# An antibody Fv against an ArpU family regulator

The starting design was a 225-residue antibody Fv that sat with both variable domains against its target, an ArpU family phage transcriptional regulator from Pediococcus. All structures and binding outcomes here were computed, and none was measured in an experiment.

Target sequence: MDVMTLPKLNEKATGNQVKDFFRREYPRIARLAGKNPTELKSTNIDDMPRAPQYGNHVEDNVIEFSNNQLEYLRVVNAIKGCSMISQQIILYDLIQGYNVGWVSAALKYSPQRYNDLKKYAMNEFADTYEYWSGEDLHVYF

Starting design: VH: QITLKESGPTLVKPTQTLTLTCTVSGFSLTDYAVHWIRQPPGKALEWLGVIFPLGDKHYNAAFMSRLTITKDNSKNQVVLTMNNMDPVDTATYYCARTANTSNALGYWGQGTLVTVSS VL: DIQMTQSPSSLSASVGDRVTITCKASQDINDNLAWYQQKPGKAPKLLIYDADNRYTGVPDRFSGSGYGTDFTFTISSLQPEDIATYFCQQYFSWPETFGQGTKLEIK

Co-folded model of the target and the binder:
């Protein structure tokens, strides 16, 4: 079997889809759940309630979530499923919108290393978000 | 439709305080940072500062001692205050928002010319 | 602060010409560079973001390239409506900084 006949993950294009998600889709998901989009931070993410994976709705739970609240919590679950470095990059860079110079300095990485870690973080989120939400942000060649 | 519009006085005397208001429409200040930039006549643009959705601010160190940026999310307003104005502060003042997928500035107000003179 | 050195400061060209403007950053900014068009009395318009991406609605004759410190902006076939001043801008770190601009005129 020739590798050229299989779909190959386009990590850069996948990263661009994740950036678009956090800039365009996530703020709306948060607002529809009654949340300020930027209130999610490294200091509070662990305290967020856990929602079921998409398609495995917990109907017997005494707490009833709206569909909008479930979508928000699935984003939170997907972020929490990433490595700690990836969580910090997502929260500071993609959600808070701080520039690369500030975030890379705060996390104590060179710009080059930070760029690699950010690409990894975005692709890791695409994997975890698909697991929790069923939505596929991956792009293939 | 995303818009930003600067308003405030067009003439200020030296030593006075300038207050400019950026009124935004088509997006929420809880979602996007707003930047202030100025352009002296015939000169390069100068970045003044930014206010983030949660109210965190960052200023250009060159202006930091006399510059304040605040906002009111419910009024869709971002306010620039610059103390101790001098004739060299004569410029067109802009507010701007980032593009949807980049920190490049995709949306600009029309700008307001502020003249500082006796 | 990161200084943005733009060249040339002015340029005169004919309709249909290929126009090239360069911008050099005083330190590595990855691809955190934008190009703007500004006409007299108007706010800047974003043309190119992240060094090489055309902004929405920008004609395909406009392009950008570069990474790190050296960046190039190109108009492949100059049109009469392209008379303007063009700026680069870095947004890698605070303070964000702009090039001095290139005034483009038609012969």
């Amino acid at each position: 079997m020739d590798v050229m006949t299989l779909p190959k993950l386009n990590e850069k294009a996948t990263g661009n889809q994740v950036k678009d998600f956090f800039r365009r889709e996530y703020p709306r998901i948060a607002r529809l759940a009654g949340k300020n989009p930027t209130e999610l931070k490294s200091t509070n993410i662990d305290d967020m309630p856990r929602a079921p994976q998409y398609g495995n709705h917990v109907e017997d739970n005494v707490i009833e979530f709206s569909n909008n609240q479930l979508e928000y919590l699935r984003v939170v679950n997907a972020i929490k499923g990433c490595s700690m470095i990836s969580q910090q990059i997502i929260l500071y860079d993609l959600i808070q919108g701080y520039n690369v110079g500030w975030v890379s300095a705060a996390l104590k990485y060179s710009p080059q290393r930070y760029n690699d870690l950010k690409k990894y973080a975005m692709n890791e989120f695409a994997d975890t978000y698909e697991y929790w939400s069923g939505e596929d942000l991956h792009v293939y060649f | 439709q995303i818009t930003l519009k600067e308003s405030g006085p067009t003439l200020v005397k030296p030593t006075q305080t300038l207050t400019l208001t950026c009124t935004v429409s088509g997006f929420s200040l809880t979602d996007y940072a707003v930047h202030w930039i100025r352009q002296p006549p015939g000169k390069a643009l100068e970045w003044l500062g930014v206010i983030f959705p949660l109210g965190d601010k960052h200023y250009n160190a060159a202006f930091m001692s006399r510059l304040t940026i605040t906002k009111d999310n419910s009024k869709n307003q971002v306010v620039l205050t610059m103390n101790n104005m001098d004739p060299v502060d004569t410029a067109t003042y802009y507010c701007a928002r980032t593009a949807n997928t980049s920190n490049a500035l995709g949306y600009w107000g029309q700008g307001t010319l502020v003249t500082v003179s006796s | 602060d990161i200084q943005m050195t733009q060249s040339p400061s002015s340029l005169s060209a004919s309709v249909g010409d290929r126009v090239t403007i360069t911008c050099k950053a005083s330190q590595d900014i990855n691809d955190n560079l934008a190009w703007y068009q500004q006409k007299p009395g108007k706010a800047p318009k974003l043309l190119i973001y992240d060094a090489d991406n055309r902004y929405t609605g920008v004609p395909d004759r406009f392009s950008g390239s570069g990474y790190g410190t050296d960046f190039t902006f190109t108009i492949s076939s100059l049109q009469p409506e392209d008379i303007a001043t063009y700026f680069c801008q870095q947004y890698f770190s605070w303070p964000e900084t702009f090039g001095q601009g290139t005034k483009l005129e038609i012969k």

Numbering runs sequentially along each chain, not by an antibody scheme. Binder residues are marked VH or VL, and unmarked residues belong to the target.

CDR-H1 and CDR-H3 lay along a charged helical stretch bearing Asp20, Arg23, Arg24 and Arg31, while CDR-H2 met the loop residues Thr38 and Tyr98. CDR-L3 covered Asn99 through Trp102 and, together with CDR-L1, reached Pro111. Each step was made from, and compared with, the best design so far, called the reference.

## The CDR3 loops

In step 1, VL Phe92Asn was predicted to bind worse than the reference. The phenylalanine had rested against Val100, Gly101 and Pro111, with a backbone-to-backbone hydrogen bond to Gly101. The variant could not be placed reliably, so it is only an inference that a small polar amide suited this nonpolar patch poorly.

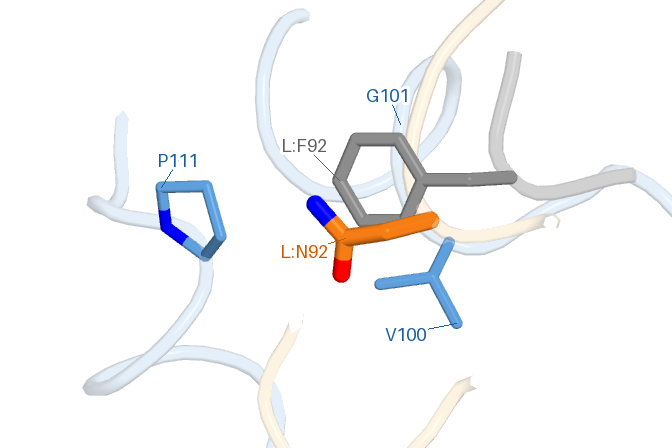
VL Phe92Asn, with the old side chain in gray, the new one in orange, and target Val100, Gly101 and Pro111 in blue. These views use one predicted model apiece and draw its polar contacts as dashes; the text follows the consensus of the predictions, so the two can differ.

With VL Tyr91Phe in step 2, predicted affinity was maintained. Either ring only grazed Asn99, which suggested that the hydroxyl contributed little. The reference kept its tyrosine.

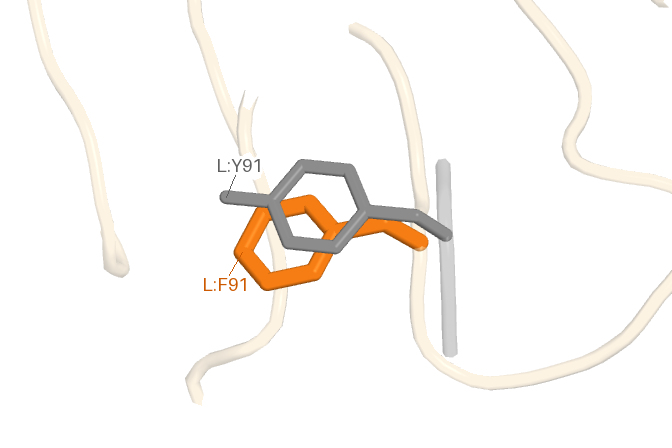
VL Tyr91Phe, with no target residue near enough to draw.

Step 3 set VH Asn100Ser against the reference, and modelled binding was about the same. Serine lay against Arg24 as asparagine had. A new backbone hydrogen bond to Arg23 brought no evident benefit, and the swap was not kept.

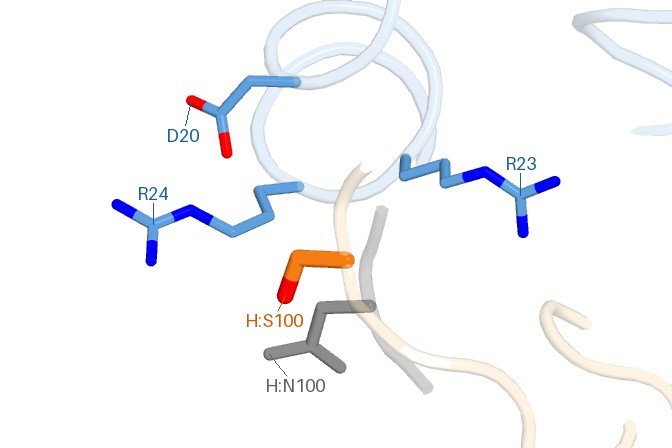
VH Asn100Ser beside target Asp20, Arg23 and Arg24.

## The CDR2 loops and CDR-H3

In step 4, the binder carrying VH Leu54Asn and VL Asn53Phe was computed to bind more favorably than the reference. At VH 54, leucine's contact with Thr38 gave way to a hydrogen bond with Gln96. At VL 53, where asparagine had found no steady partner, the ring settled against Lys12 and Asn16, plausibly using the lysine's hydrocarbon stem. Neither swap could be credited alone, and both entered the new reference.

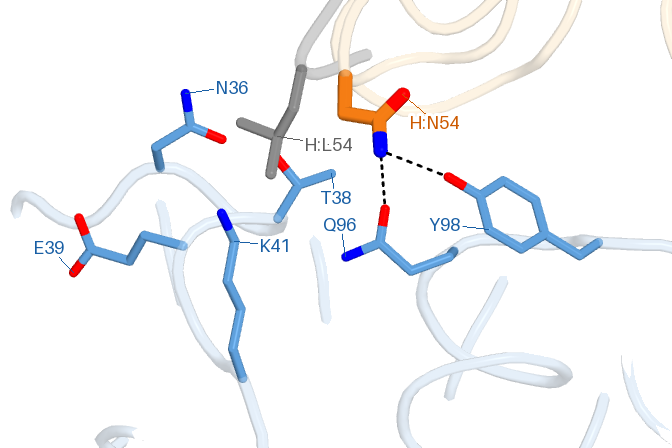
VH Leu54Asn among target Asn36, Thr38, Glu39, Lys41, Gln96 and Tyr98.

Against that reference, VH Phe52Asn in step 5 was predicted to bind far worse. The phenylalanine had covered Gly97 and Tyr98, a good setting for a flat ring because glycine leaves the backbone exposed. Losing that cover may have been the cause, but the variant gave no trustworthy pose to inspect.

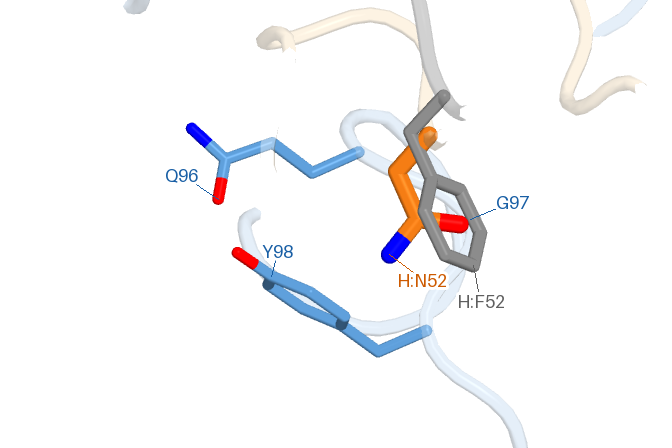
VH Phe52Asn beside target Gln96, Gly97 and Tyr98.

With VH Asn100Lys in step 6, expected affinity decreased. Lysine kept the contact with Arg24 and formed a salt bridge with Asp20, but its positive charge sat close to that of Arg24. Elsewhere, VH Asn54 gained contact with Thr38, while VH Tyr32 lost its hydrogen bond to the Arg23 backbone. Repulsion and the lost bond may have outweighed the new salt bridge.

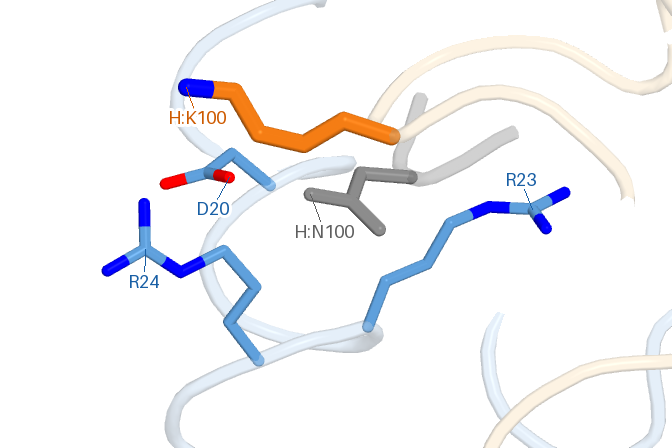
VH Asn100Lys beside target Asp20, Arg23 and Arg24.

Step 7 compared VH Asp56Tyr with the reference and found its predicted binding inferior. Aspartate had hydrogen-bonded to Tyr98, whereas the new ring merely leaned on it. Packing was apparently a poor substitute for the polar bond here.

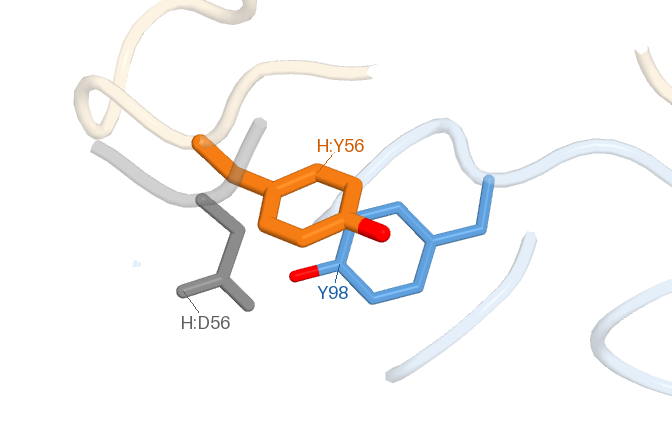
VH Asp56Tyr beside target Tyr98.

Computationally, the step 8 binder with VH Asp56Glu and VL Phe53Arg bound comparably to the reference. Glutamate preserved the hydrogen bond to Tyr98. Arginine gave up Lys12 but stayed against Asn16 and hydrogen-bonded to it. VH Asp31 came away from Pro27, and the hydrogen bonds from VH Asn54 to Gln96 and VH Thr98 to Arg23 disappeared. Gains and losses may have cancelled, and neither swap was kept.

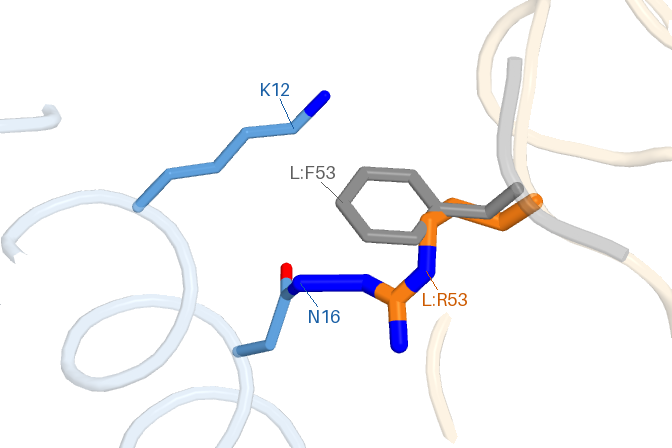
VL Phe53Arg beside target Lys12 and Asn16.

In step 9, VH Phe52Asn with VH Pro53Gln was predicted to bind about as well as the reference. The asparagine only brushed Gln96, Gly97 and Tyr98. Where proline had skimmed Thr38, glutamine pressed against Gln96, and VH Asn54 lost its bond to that residue. Because VH Phe52Asn alone had fared far worse, the glutamine appeared to compensate: a swap's cost can depend on its neighbors. The reference stayed unchanged.

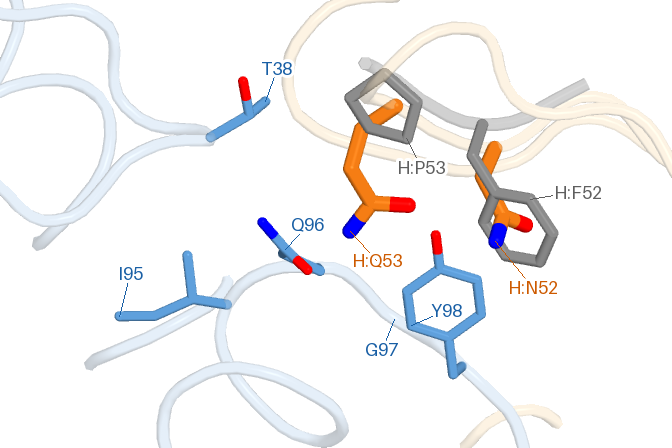
VH Phe52Asn and VH Pro53Gln with target Thr38 and Ile95 through Tyr98.

## The VL face

With VL Trp94Leu in step 10, predicted affinity fell. Tryptophan had spanned Asn99 and Trp102, but leucine reached only Asn99. A new hydrogen bond from VL Glu96 to Asn99 seemingly could not replace the broad indole surface.

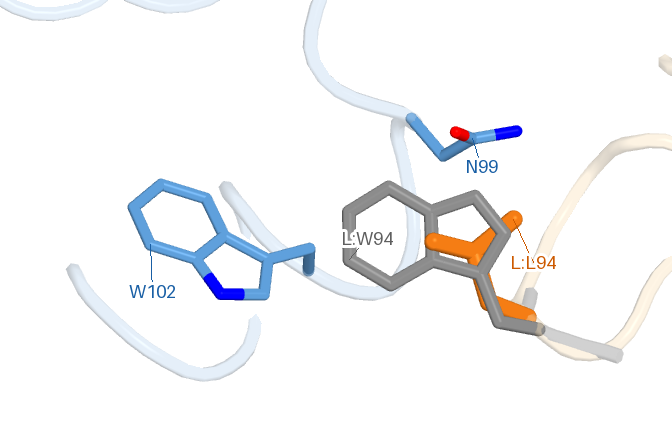
VL Trp94Leu beside target Asn99 and Trp102.

Step 11 set VL Asp50Trp against the reference, and its modelled binding was far inferior. A salt bridge with Lys19 was exchanged for packing against Asn16 and Lys19. VH Thr98 also lost its hydrogen bond to Arg23, VH Thr101 left Lys19, and VL Asn30 left Pro111. The bulky neutral ring probably disturbed the wider fit as well as removing a charge pair.

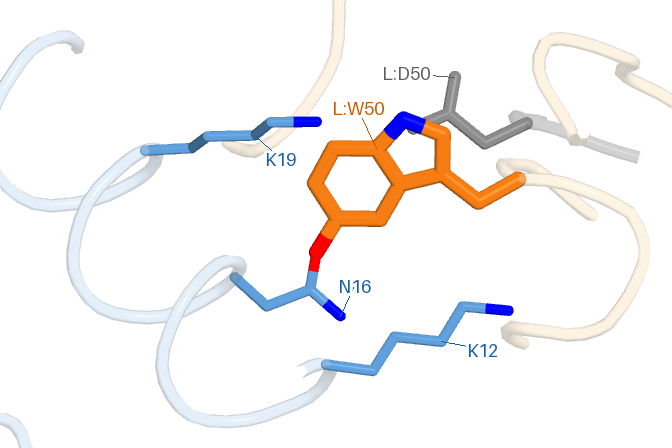
VL Asp50Trp beside target Lys12, Asn16 and Lys19.

In step 12, the binder carrying VL Tyr91Ser was computed to bind less favorably than the reference. Direct contacts did not explain this, since tyrosine had hardly met Asn99 and serine hardly met Asn99 and Val100. Farther off, VH Asp56 gained packing against Tyr98 and VH Thr98 lost its bond to Arg23. As phenylalanine had been tolerated, a ring here may have supported the binder's own loops.

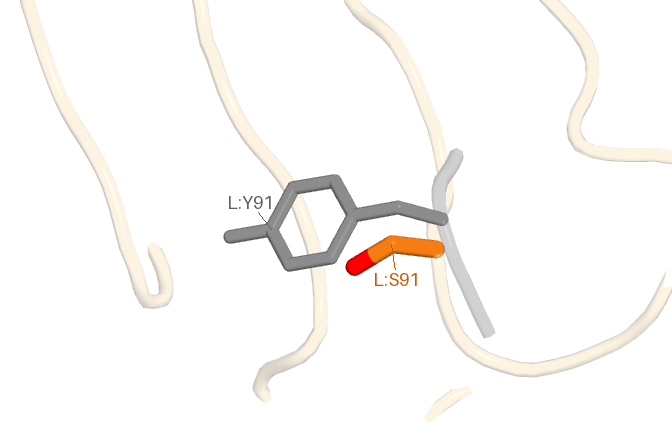
VL Tyr91Ser, with no target residue close enough to show.

In step 13, VL Phe92Leu was predicted to bind better than the reference, and it was carried forward. Leucine retained the packing against Val100 and the backbone bond with Gly101, but no longer lay against Gly101 or Pro111. VL Asn30 also lost its packing against Pro111. These losses did not explain the gain, although, read alongside step 1, the result suggested a preference for a compact nonpolar side chain.

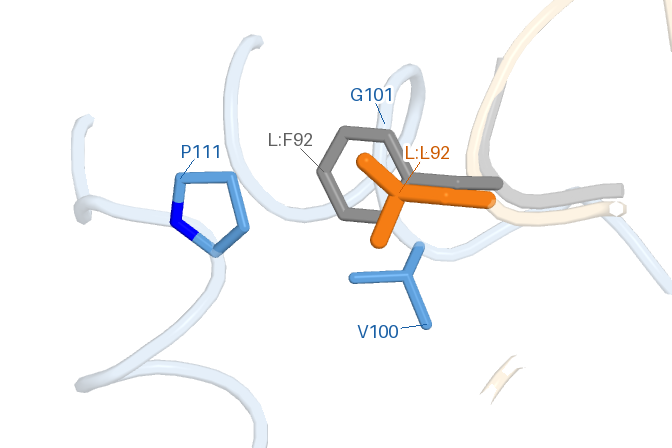
VL Phe92Leu beside target Val100, Gly101 and Pro111.

With VL Trp94Tyr in step 14, expected affinity dropped sharply. Tyrosine, like leucine before it, held Asn99 but missed Trp102. VH Ala99 lost a backbone hydrogen bond to Arg23, while new contacts joined VH Thr30 to Thr38, VH Asp31 to Pro37 and VH Asn100 to Arg23. Reaching Trp102 seemed to matter more than simply being aromatic.

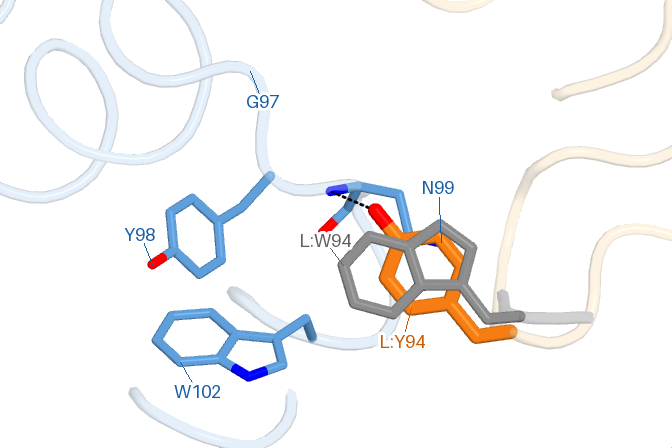
VL Trp94Tyr with target Gly97, Tyr98, Asn99 and Trp102.

## The CDR1 loops and CDR-H3

Step 15 compared VH Ser28Leu with the reference and found predicted binding essentially unchanged. Serine had made no lasting target contact, and leucine only grazed Arg31, as might be expected at the rim of an interface. The swap was not kept.

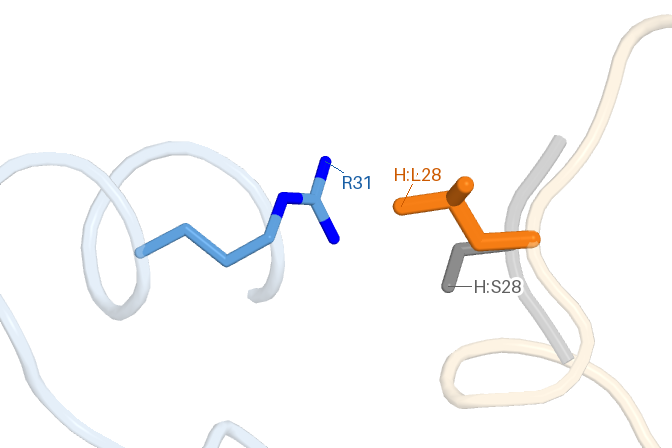
VH Ser28Leu beside target Arg31.

Computationally, the step 16 binder with VL Asn30Asp bound far less favorably than the reference. Asparagine had hydrogen-bonded to the Pro111 backbone, which calls for a donor that aspartate lacks. The aspartate bonded to Asn115 instead and sat near the similarly charged Asp116. The pose shifted, parting VH Asp31 from Pro27, VH Tyr32 from the Arg23 backbone and VH Phe52 from Gly97. The missing donor and the repulsion were both plausible causes.

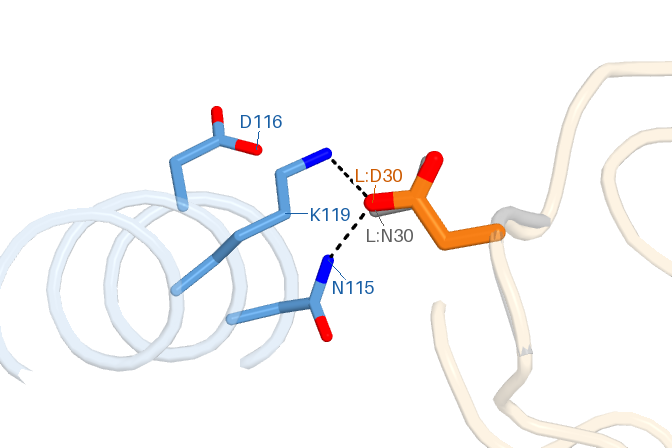
VL Asn30Asp near target Asn115, Asp116 and Lys119, with the old binder laid onto the new pose.

In step 17, VH Asn100Tyr was predicted to bind far better than the reference, and it was kept. Asparagine had rested against Arg24 alone, whereas tyrosine lay against Arg23 too. VH Thr101 gained contact with Asn16 and a backbone hydrogen bond to Lys19, and VL Asn30 met Asn115, although the bonds from VH Asn54 to Gln96 and VH Ala99 to Arg23 were lost. Aromatic rings pair well with arginine's flat, positive end, which may explain why tyrosine helped where small serine had made little difference and positive lysine had hurt.

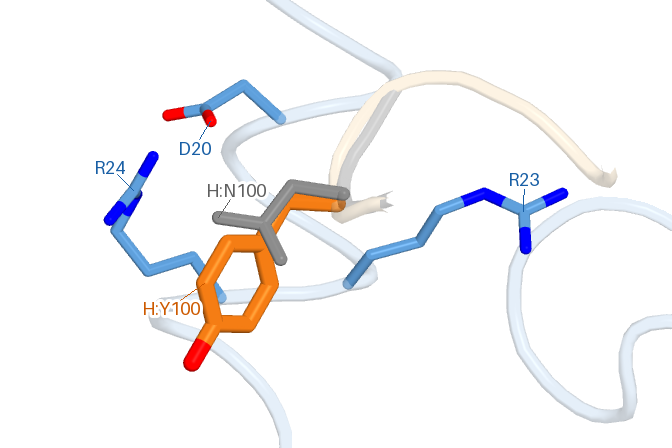
VH Asn100Tyr beside target Asp20, Arg23 and Arg24.

## The whole interface

The best design carried VH Leu54Asn, VH Asn100Tyr, VL Asn53Phe and VL Phe92Leu. It was predicted to bind far better than the starting design, with a confidently modelled interface.

Final design: VH: QITLKESGPTLVKPTQTLTLTCTVSGFSLTDYAVHWIRQPPGKALEWLGVIFPNGDKHYNAAFMSRLTITKDNSKNQVVLTMNNMDPVDTATYYCARTAYTSNALGYWGQGTLVTVSS VL: DIQMTQSPSSLSASVGDRVTITCKASQDINDNLAWYQQKPGKAPKLLIYDADFRYTGVPDRFSGSGYGTDFTFTISSLQPEDIATYFCQQYLSWPETFGQGTKLEIK

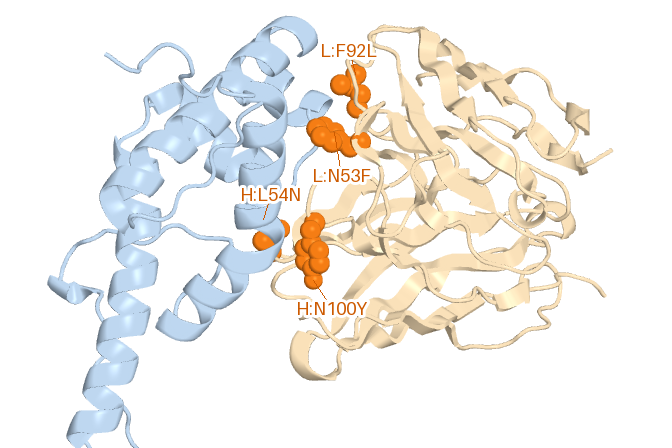
The final complex, with the target in pale blue, the binder in pale orange, and side chains that differ from the start as orange spheres.

Along the target's charged helical face, the predictions favored tyrosine at VH 100 against Arg23 and Arg24, and aspartate at VL 50 opposite Lys19. Salt bridges from VH Asp31 to Arg31 and VL Asp52 to Lys12 flanked these, though neither was tested. VL Phe53, on the same face, was favored jointly with VH Asn54, which ended up hydrogen-bonded to Tyr98.

Around Gly97 through Trp102, the predictions favored phenylalanine at VH 52 unless a neighboring swap compensated, an acidic hydrogen-bond partner for Tyr98 at VH 56, leucine at VL 92 and tryptophan at VL 94. They also favored a ring at VL 91 and a hydrogen-bond donor at VL 30. They argued against placing positive charge beside Arg24 or negative charge beside Asp116, shrinking VL Trp94, and trading the polar bonds of VL Asp50 or VH Asp56 for bulk.